# Editing a minibinder against ATP synthase subunit delta

The starting design was a 66-residue minibinder directed at ATP synthase subunit delta from Hyphomonadaceae. All structures and binding outcomes described here are computational estimates, and none has been measured.

Target sequence: MGEHLSANSTLQVSEAATRYASALLDLASDQNSLTQTESELTAVGQAISGSDALKSALMTPAVSADEKADVIAAIAQKMGLSSLVANFLGVVANHRRANELTSIVKAFKDLSAQKRGVTRASVVSAHALDAAQVKELEDLVASVSGGEVSMDVKVDPALIAGFQLKIGSRLIDASVKSKLDRMNLAMKGA

Starting binder: SKLNLSREELLEIFLDVMLQFKRRLPGASRRALRRFVRFTGRIFREGVNVSEEEMEEIVEEVLRRQ

Backbone model:
Amino acid sequence: MGEHLSANSTLQVSEAATRYASALLDLASDQNSLTQTESELTAVGQAISGSDALKSALMTPAVSADEKADVIAAIAQKMGLSSLVANFLGVVANHRRANELTSIVKAFKDLSAQKRGVTRASVVSAHALDAAQVKELEDLVASVSGGEVSMDVKVDPALIAGFQLKIGSRLIDASVKSKLDRMNLAMKGA
Amino acid sequence: SKLNLSREELLEIFLDVMLQFKRRLPGASRRALRRFVRFTGRIFREGVNVSEEEMEEIVEEVLRRQ
């Protein structure tokens, strides 16, 4: 409960989302259930992302907190989630944070990987990467990180060309968009 | 996008990217820097190749600025 977000949090998730994730990580660690807990939270995140109806129901302020809690309880029962995860989801809903569940899942996965020594990485590229390119990037990141890597891949044409690579908390921006933004700020670059 | 970049502008981008890479991962080896430059060039735009001479200049400049 007294856990506080570190100063180097990116604020890409709310401070509350990180506090919830950290508390669950501690509980899952104490019960030696980190792997199961991460698997269940990942499944919950995927269920939300894969269902526009569910995503809408949890995100909209038009659905009451009690109704969101009922939806979450139904999901937990249908998916056969452990009591730890089911209770955790109930707490999140009762504190009116159901709309942050995706952020909480992301924060938990990041903290869990950090605890296991697995480097979390993500790449956002202007153009789709084929499997060989993804594998090459994974191998490069693993070589500089010294261990296992878990990589997420996304496409965002707004980058124009290139990519953004996040390795843990460290961002490397190899995009044309970022270079143009810096050139515009400099006005008369050389 | 409409962006046309000269060869010099592309190499400036690669140098900037490599400086970011070295700053964020200061233990990265010369081999890792080279691999990153090659990867970046291959996925940037069709036909962007970094010659071995250009690669050496980029890597040496990054290491010199440390």
């Amino acid at each position: 409960m007294g856990e506080h977000l570190s100063a180097n949090s990116t604020l890409q998730v709310s401070e509350a989302a990180t506090r919830y994730a950290s508390a669950l990580l501690d509980l899952a660690s104490d019960q030696n259930s980190l792997t199961q807990t991460e698997s269940e939270l990942t499944a919950v995140g995927q269920a939300i992302s894969g269902s526009d109806a569910l995503k809408s129901a949890l995100m909209t302020p038009a659905v009451s907190a009690d109704e969101k809690a009922d939806v979450i309880a139904a999901i937990a029962q249908k998916m056969g989630l452990s009591s730890l995860v089911a209770n955790f989801l109930g707490v999140v809903a009762n504190h009116r944070r159901a709309n942050e569940l995706t952020s909480i899942v992301k924060a938990f996965k990041d903290l869990s990987a950090q605890k296991r020594g697995v480097t979390r990485a993500s790449v956002v590229s202007a153009h789709a990467l084929d499997a060989a390119q993804v594998k090459e990037l994974e191998d490069l990141v693993a070589s500089v990180s010294g261990g296992e890597v878990s990589m997420d891949v996304k496409v965002d044409p707004a980058l124009i060309a290139g990519f953004q690579l996040k390795i843990g908390s460290r961002l490397i921006d190899a995009s044309v968009k970022s270079k143009l933004d810096r050139m515009n700020l400099a006005m008369k670059g050389a | 996008s409409k962006l046309n970049l000269s060869r010099e502008e592309l190499l400036e981008i690669f140098l900037d990217v490599m400086l970011q890479f070295k700053r964020r991962l200061p233990g990265a080896s010369r081999r890792a820097l080279r691999r990153f430059v090659r990867f970046t060039g291959r996925i940037f735009r069709e036909g962007v190749n970094v010659s071995e001479e250009e690669m050496e200049e980029i890597v040496e400049e990054v290491l010199r600025r440390q």

Residues numbered above 100 belong to the target, and all others to the binder. The binder met the target with two helices. On the first, I13, V17, Q20, F21 and R24 lay along the target segment from R170 to K179. On the second, F36, F39, T40 and I43 gathered around target F163, while F44 rested on G162 and V176. Each trial edited the running best, initially this design, and was compared with it.

## Trial 1: S1A+V17I+R42F+F44Q

S1 had no lasting contact, V17 touched target A174, R42 formed a salt bridge with E136, and F44 covered G162 and V176. For predicted binding, the combination was very harmful. No reliable pose emerged. Losing a charge pair and a hydrophobic contact together may have been costly, but no edit could be singled out.

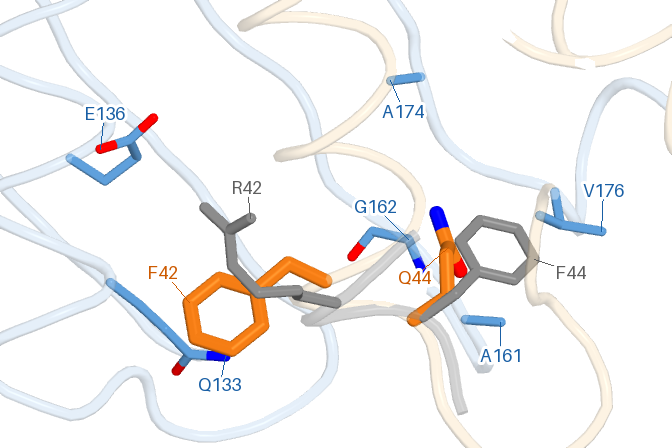
F44Q and R42F near target E136, G162 and V176, with old side chains gray, new ones orange and target residues blue. Dashes in these pictures mark polar contacts in a single prediction; the description keeps to bonds found in a majority of the models.

## Trial 2: I13D+R42Y+F44D+R45Y

I13 lay against target K179, R42 paired with E136, F44 touched G162 and V176, and R45 had no regular partner. In this variant, the binder's modelled hold was much weaker. Its placement was too uncertain to read contacts. Two hydrophobic interface residues had become carboxylates, which are generally expensive to bury.

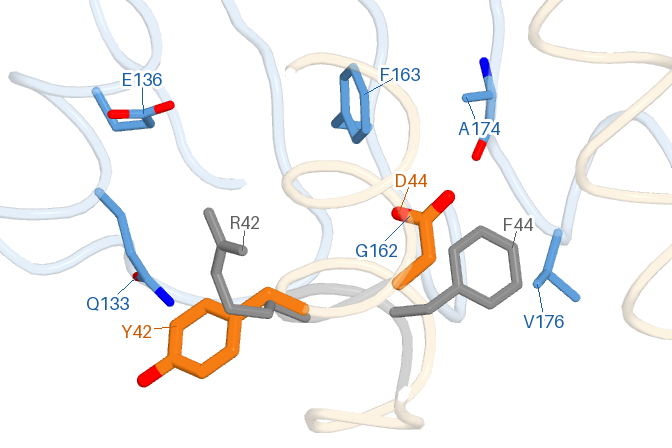
F44D and R42Y near target E136, G162 and V176.

## Trial 3: I13Q+R24Y+A32M+T40K

I13 touched target K179, and R24 lay on R170 and I172 while hydrogen-bonding to the L171 backbone. A32 grazed L140 and V144, and T40 met F163. The edits were predicted to disfavor complex formation strongly. Again there was no dependable pose. A long, charged lysine beside F163 was one plausible cause among several.

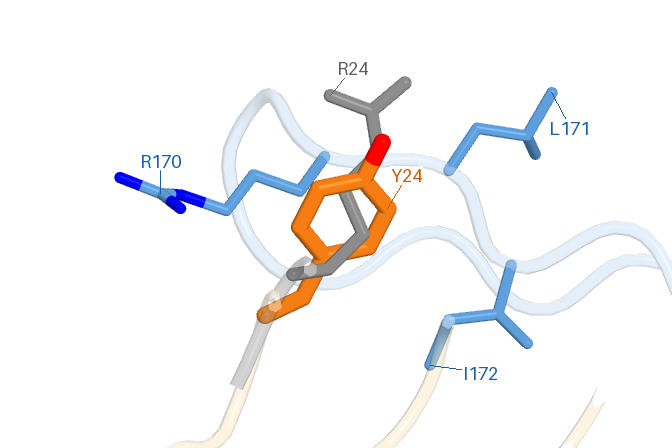
R24Y beside target R170, L171 and I172.

## Trial 4: A32E

A32, on the second helix, only just reached target L140 and V144. For computed binding, A32E was highly beneficial. The glutamate lay against S143 and V144 and hydrogen-bonded to S143. Its methylene groups probably supplied packing that alanine was too short to provide, while its carboxylate found a polar partner. This variant became the running best.

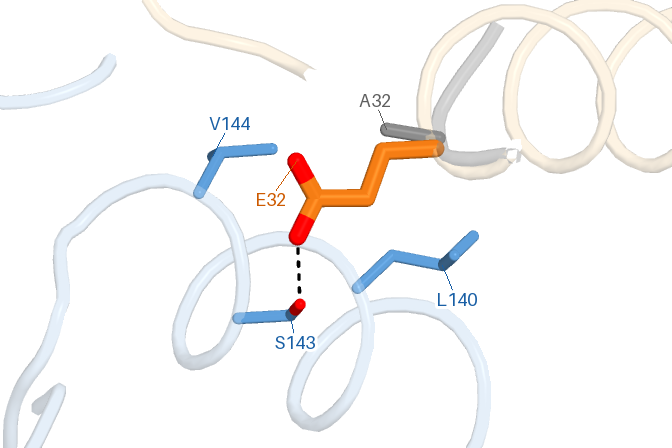
A32E beside target L140, S143 and V144.

## Trial 5: E9D+Q20V+R24L+F39Y

E9 touched target M183, while Q20 and R24 hydrogen-bonded to the backbones of D173 and L171. F39 sat among Q133, E136, L137, L140 and F163. The variant's predicted hold was far weaker, and no trustworthy pose was found. Valine and leucine side chains cannot form those hydrogen bonds, and tyrosine brought a hydroxyl to a largely hydrophobic site, so either change could have contributed.

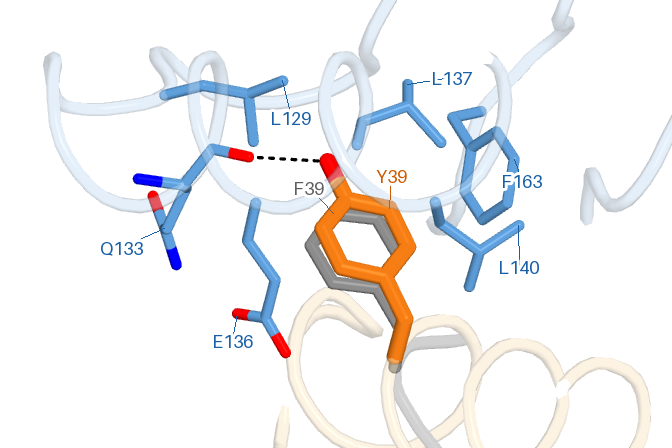
F39Y among target Q133, E136, L137, L140 and F163.

## Trial 6: V17I

V17, in the middle of the first helix, rested on target A174. The added methylene was predicted to disfavor the complex sharply. Isoleucine touched the same residue and gained no partner, while binder F36 shifted from V141 and V144 toward F163. The extra bulk may have altered how the helices seated, although the local contacts did not explain so large a loss.

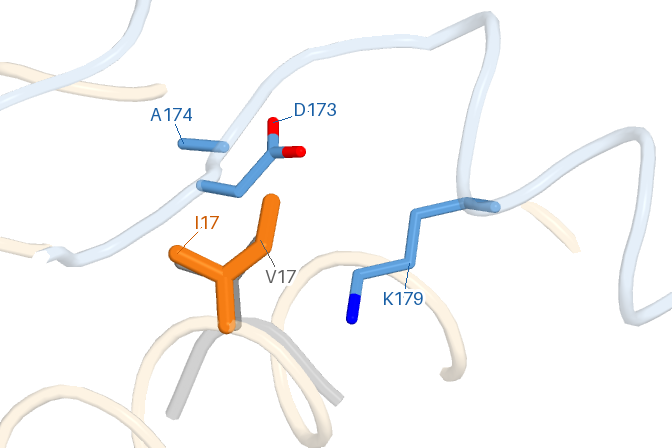
V17I near target D173, A174 and K179.

## Trial 7: F14L

F14, on the first helix, had no persistent contact with the target. For predicted binding, F14L was essentially inconsequential. Leucine also stayed clear of the target, and probably preserved enough hydrophobic character for the binder's own fold. The edit was not kept.

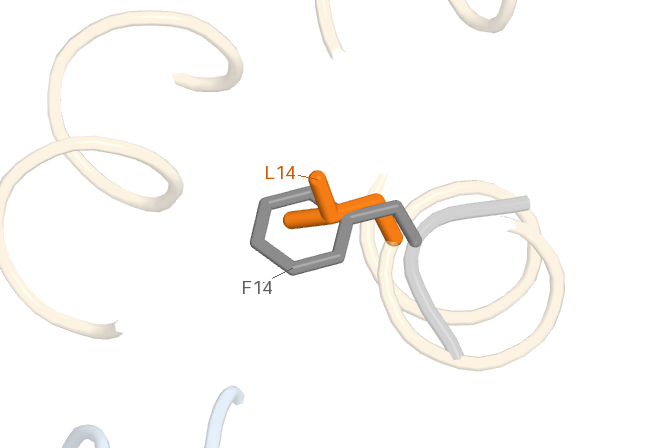
F14L, with no target residue close enough to be drawn.

## Trial 8: V17Y+Q20A+F44V+G47W

V17 touched target A174, and Q20 bonded to the D173 backbone. F44 spanned A161, G162, S175 and V176, while G47 skirted H127, I160 and A161. In this variant, the computed hold was about unchanged. A20 lost contact and V44 retained only V176, but Y17 hydrogen-bonded to the S175 backbone and W47 lay against H127 and A161. Gains and losses may have cancelled. The A32E design remained the running best.

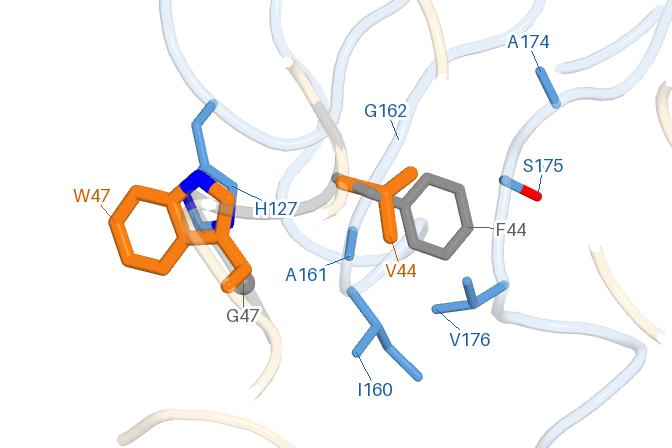
F44V and G47W near target H127, A161, G162 and V176.

## Trial 9: E32W

E32 hydrogen-bonded to target S143 and also touched V144. E32W was predicted to disfavor complex formation markedly. Tryptophan rested on L140 and V144 and bonded to the L140 backbone, but left S143. A large ring and a different hydrogen bond apparently could not replace the glutamate's fit.

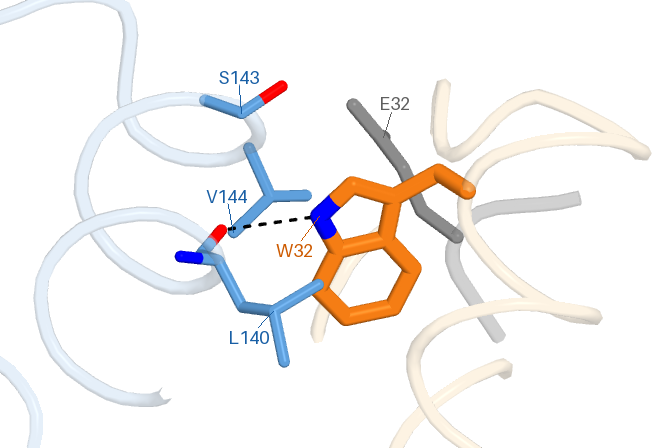
E32W beside target L140, S143 and V144.

## Trial 10: V17Y

Here the valine against target A174 was replaced on its own. For modelled binding, V17Y was very harmful. Tyrosine hydrogen-bonded to the backbones of S175 and V176, yet binder Q20 lost its packing against D173 and E9 left M183. As with isoleucine, a larger residue may have disturbed its neighbors. The accompanying edits in trial 8, which included smaller residues at 20 and 44, perhaps made room or compensated.

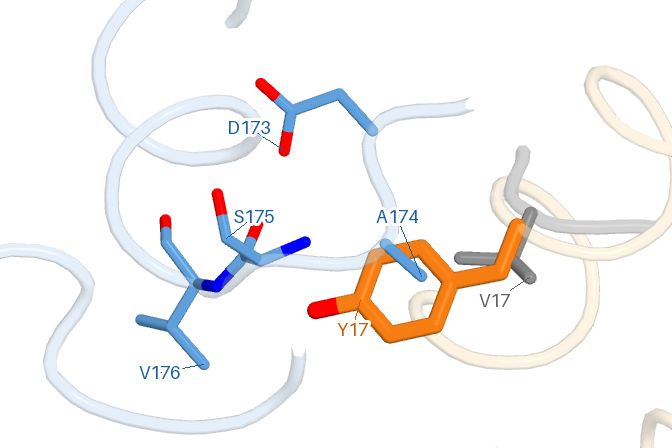
V17Y near target D173, A174, S175 and V176.

## Trial 11: D16E

D16, on the first helix, lay against target K179 and formed a salt bridge with it. In the D16E variant, the predicted hold was much weaker. Glutamate paired with both K179 and R182, but no longer packed against K179, and binder Q20 lost its packing with D173. These changes did not clearly explain the result, which showed that an added salt bridge need not improve a design.

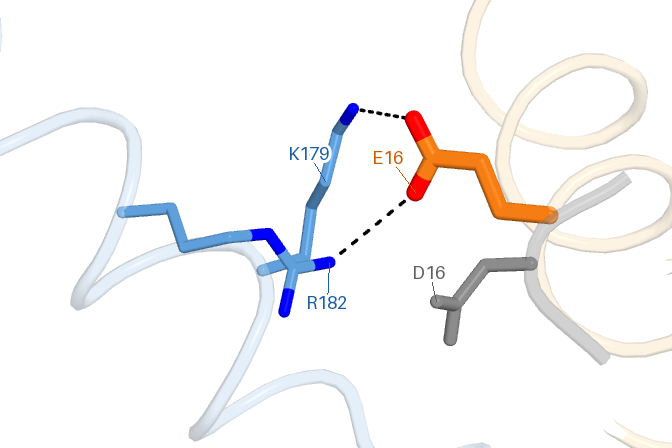
D16E near target K179 and R182, with the old binder laid onto the new pose.

## Trial 12: E32F

This edit placed phenylalanine where glutamate bonded to target S143 and touched V144. It was predicted to disfavor complex formation, though less severely than tryptophan. The ring contacted L140 and V144 but not S143, and binder F36 moved off L140. Both aromatic replacements suggested that this site rewarded a polar link to S143 more than added hydrophobic surface.

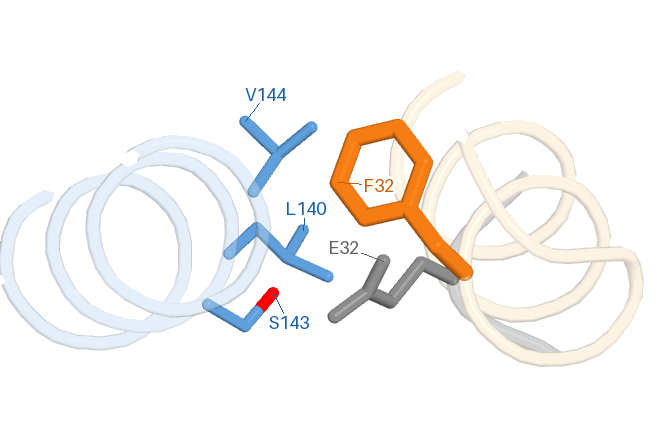
E32F beside target L140, S143 and V144.

## Trial 13: I13Y+D16E+F39V+G47P

I13 touched target K179 and M183, D16 paired with K179, F39 filled the site between Q133 and F163, and G47 lay just within reach of H127. For computed binding, the set was very harmful. The pose shifted, V39 kept only L137, and P47 had no lasting contact. Y13 bonded to the A174 backbone, and E16 again paired with K179 and R182. Lost aromatic packing probably mattered, but D16E had already been damaging alone.

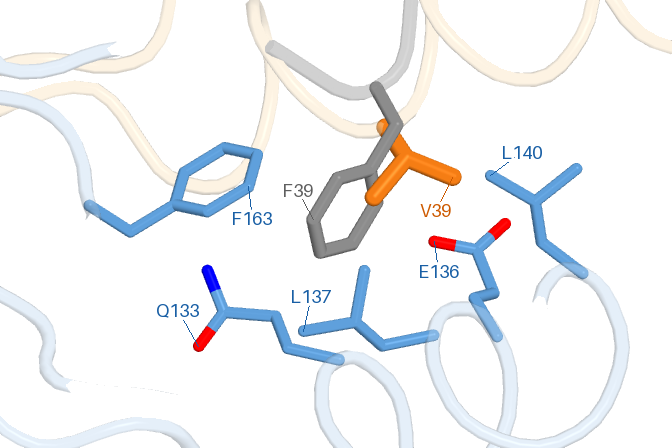
F39V among target Q133, E136, L137, L140 and F163.

## Trial 14: L3Q

L3, in the binder's N-terminal loop, touched target I160. In the L3Q variant, the modelled hold was far weaker. Glutamine still reached I160, so the contacts offered little explanation. A polar amide may simply have suited the hydrophobic neighborhood of I160, V176 and L180 less well.

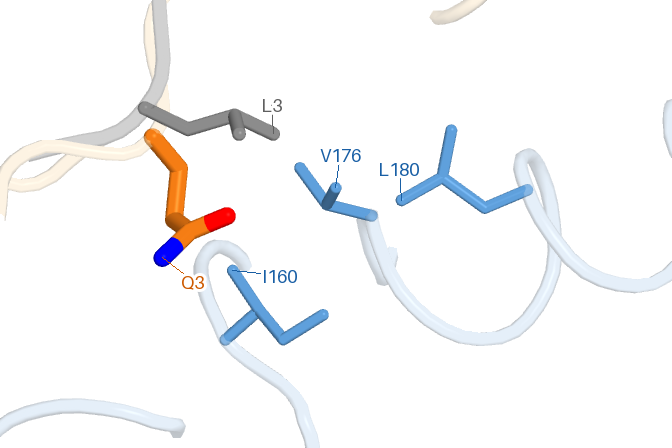
L3Q near target I160, V176 and L180.

## Trial 15: L5A+E12D+I13A+L25A

L5 and E12 lightly brushed target L180 and M183, respectively. I13 lay against K179 and M183, and L25 against I172. Together the edits were predicted to disfavor the complex strongly. A5 and D12 had no consistent partners, A13 only grazed V176, and A25 touched V144 instead of I172. Trimming three hydrophobic side chains probably weakened the interface, the binder's own packing, or both.

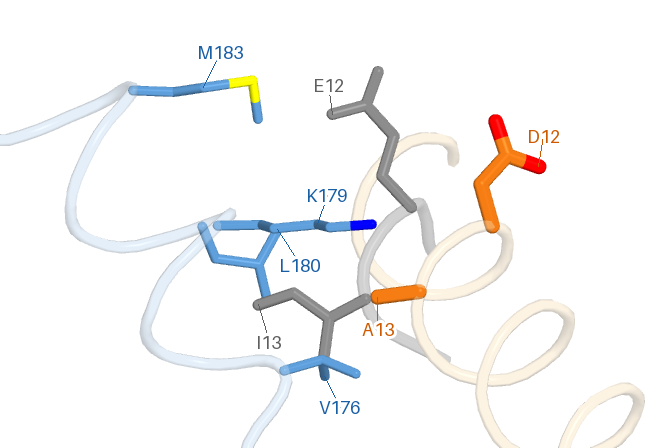
I13A and E12D near target V176, K179, L180 and M183.

## Trial 16: L3P+E12D+R24E+F44Y

L3 touched target I160, and E12 grazed M183. R24 bonded to the L171 backbone and lay on I172, while F44 covered A161, G162, S175 and V176. For predicted binding, the combination was very harmful. P3 touched I160 and L180, D12 only approached K179, E24 engaged R170, and Y44 hydrogen-bonded to the A174 backbone. The contacts revealed no obvious fault, although L3Q had suggested that position 3 was sensitive.

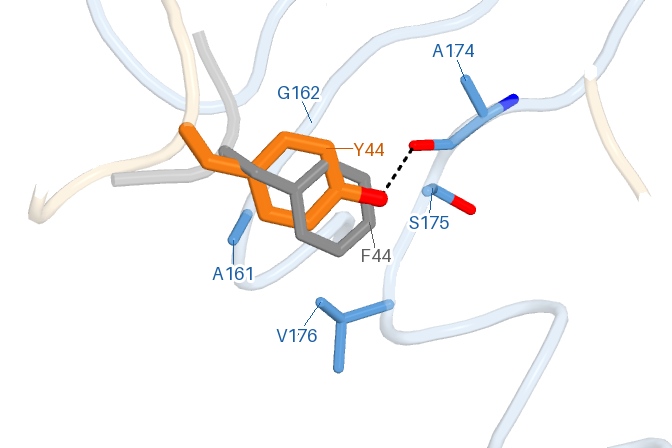
F44Y near target A161, G162, A174 and V176.

## Trial 17: E12D+R24E+F44Y+E46Q

The edits at 12, 24 and 44 again replaced residues near target M183, I172 and V176, respectively. This time L3 stayed, and E46, which touched H127, became glutamine. The variant's predicted hold was stronger. D12 formed a salt bridge with K179, E24 lay against R170 and I172, and Y44 and Q46 hydrogen-bonded to the backbones of A174 and A128. Binder D16 also paired with R182.

The acidic residues probably complemented this basic stretch of the target. The contrast with trial 16 arose from retaining L3, adding Q46, or both, so no single edit earned the credit. All four were carried into the new running best.

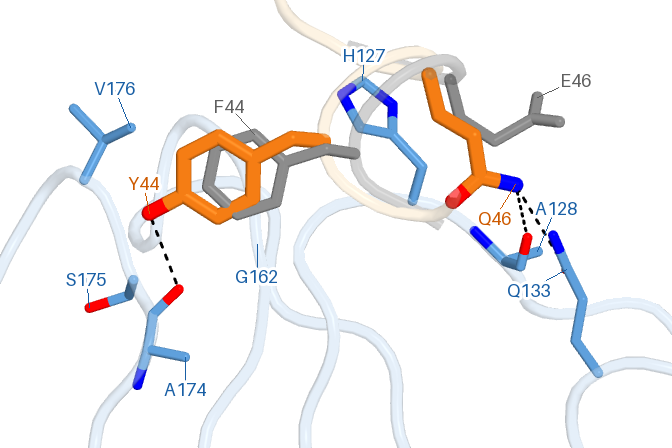
F44Y and E46Q near target H127, A128, G162, A174 and V176.

## Trial 18: P26N+E32Q+F36V+V48A

P26 had no regular partner, and V48 brushed target A161. E32 bonded to S143 between L140 and V144, while F36 contacted L140, F163 and I172. The edits were predicted to disfavor complex formation. V36 kept only L140, Q32 bonded to the S143 backbone, and N26 and A48 stayed clear of the target. Binder D12 also lost its salt bridge. The smaller residue at 36 probably left hydrophobic surface uncovered, though its effect was not isolated. None of the edits was kept.

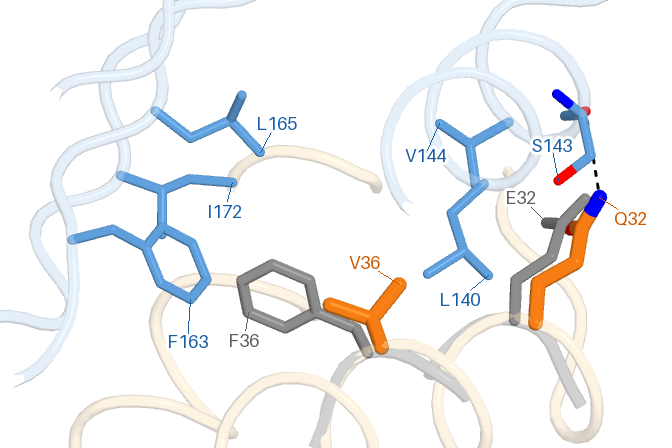
E32Q and F36V near target L140, S143, F163 and I172.

## The final design

The best design overall came from trial 17 and carried E12D+R24E+A32E+F44Y+E46Q. Its interface was modelled with confidence, and its predicted binding was far better than that of the starting design.

Final binder: SKLNLSREELLDIFLDVMLQFKRELPGASRRELRRFVRFTGRIYRQGVNVSEEEMEEIVEEVLRRQ

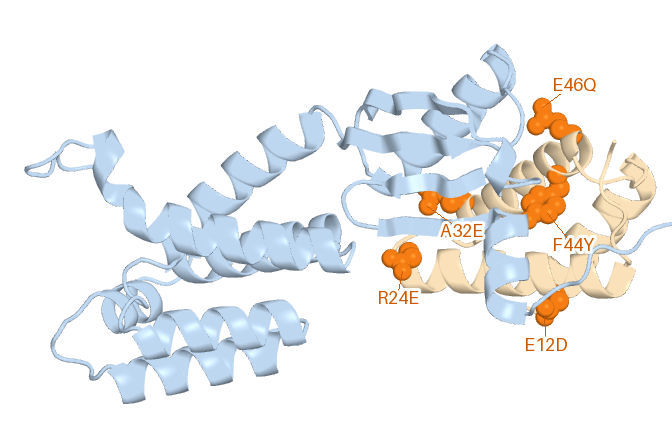
The final complex, with the target pale blue, the binder pale orange and side chains that differ from the start as orange spheres.

## What the target wants from a binder

The predictions favored a hydrophobic center, with binder F36, F39 and I43 around target F163 and the neighboring leucines, and F21 against I172. Variants that shrank F36 or F39 lost ground, though always alongside other edits. The clearest single preference was for glutamate at 32, where it could reach S143 and pack against V144.

Around this center, the best model placed acidic E9, D12, D16 and E24 toward target K188, K179, R182 and R170, and R42 toward E136. Polar groups on Q20, Y44 and Q46 met the backbones of D173, A174 and A128. Most of these contacts were supported only as a group.

The predictions argued against aromatic rings at 32, glutamine in place of L3, lengthening D16, and enlarging V17 without other changes. They favored side chains that fitted the existing pose, since new hydrogen bonds and salt bridges alone did not ensure better computed binding.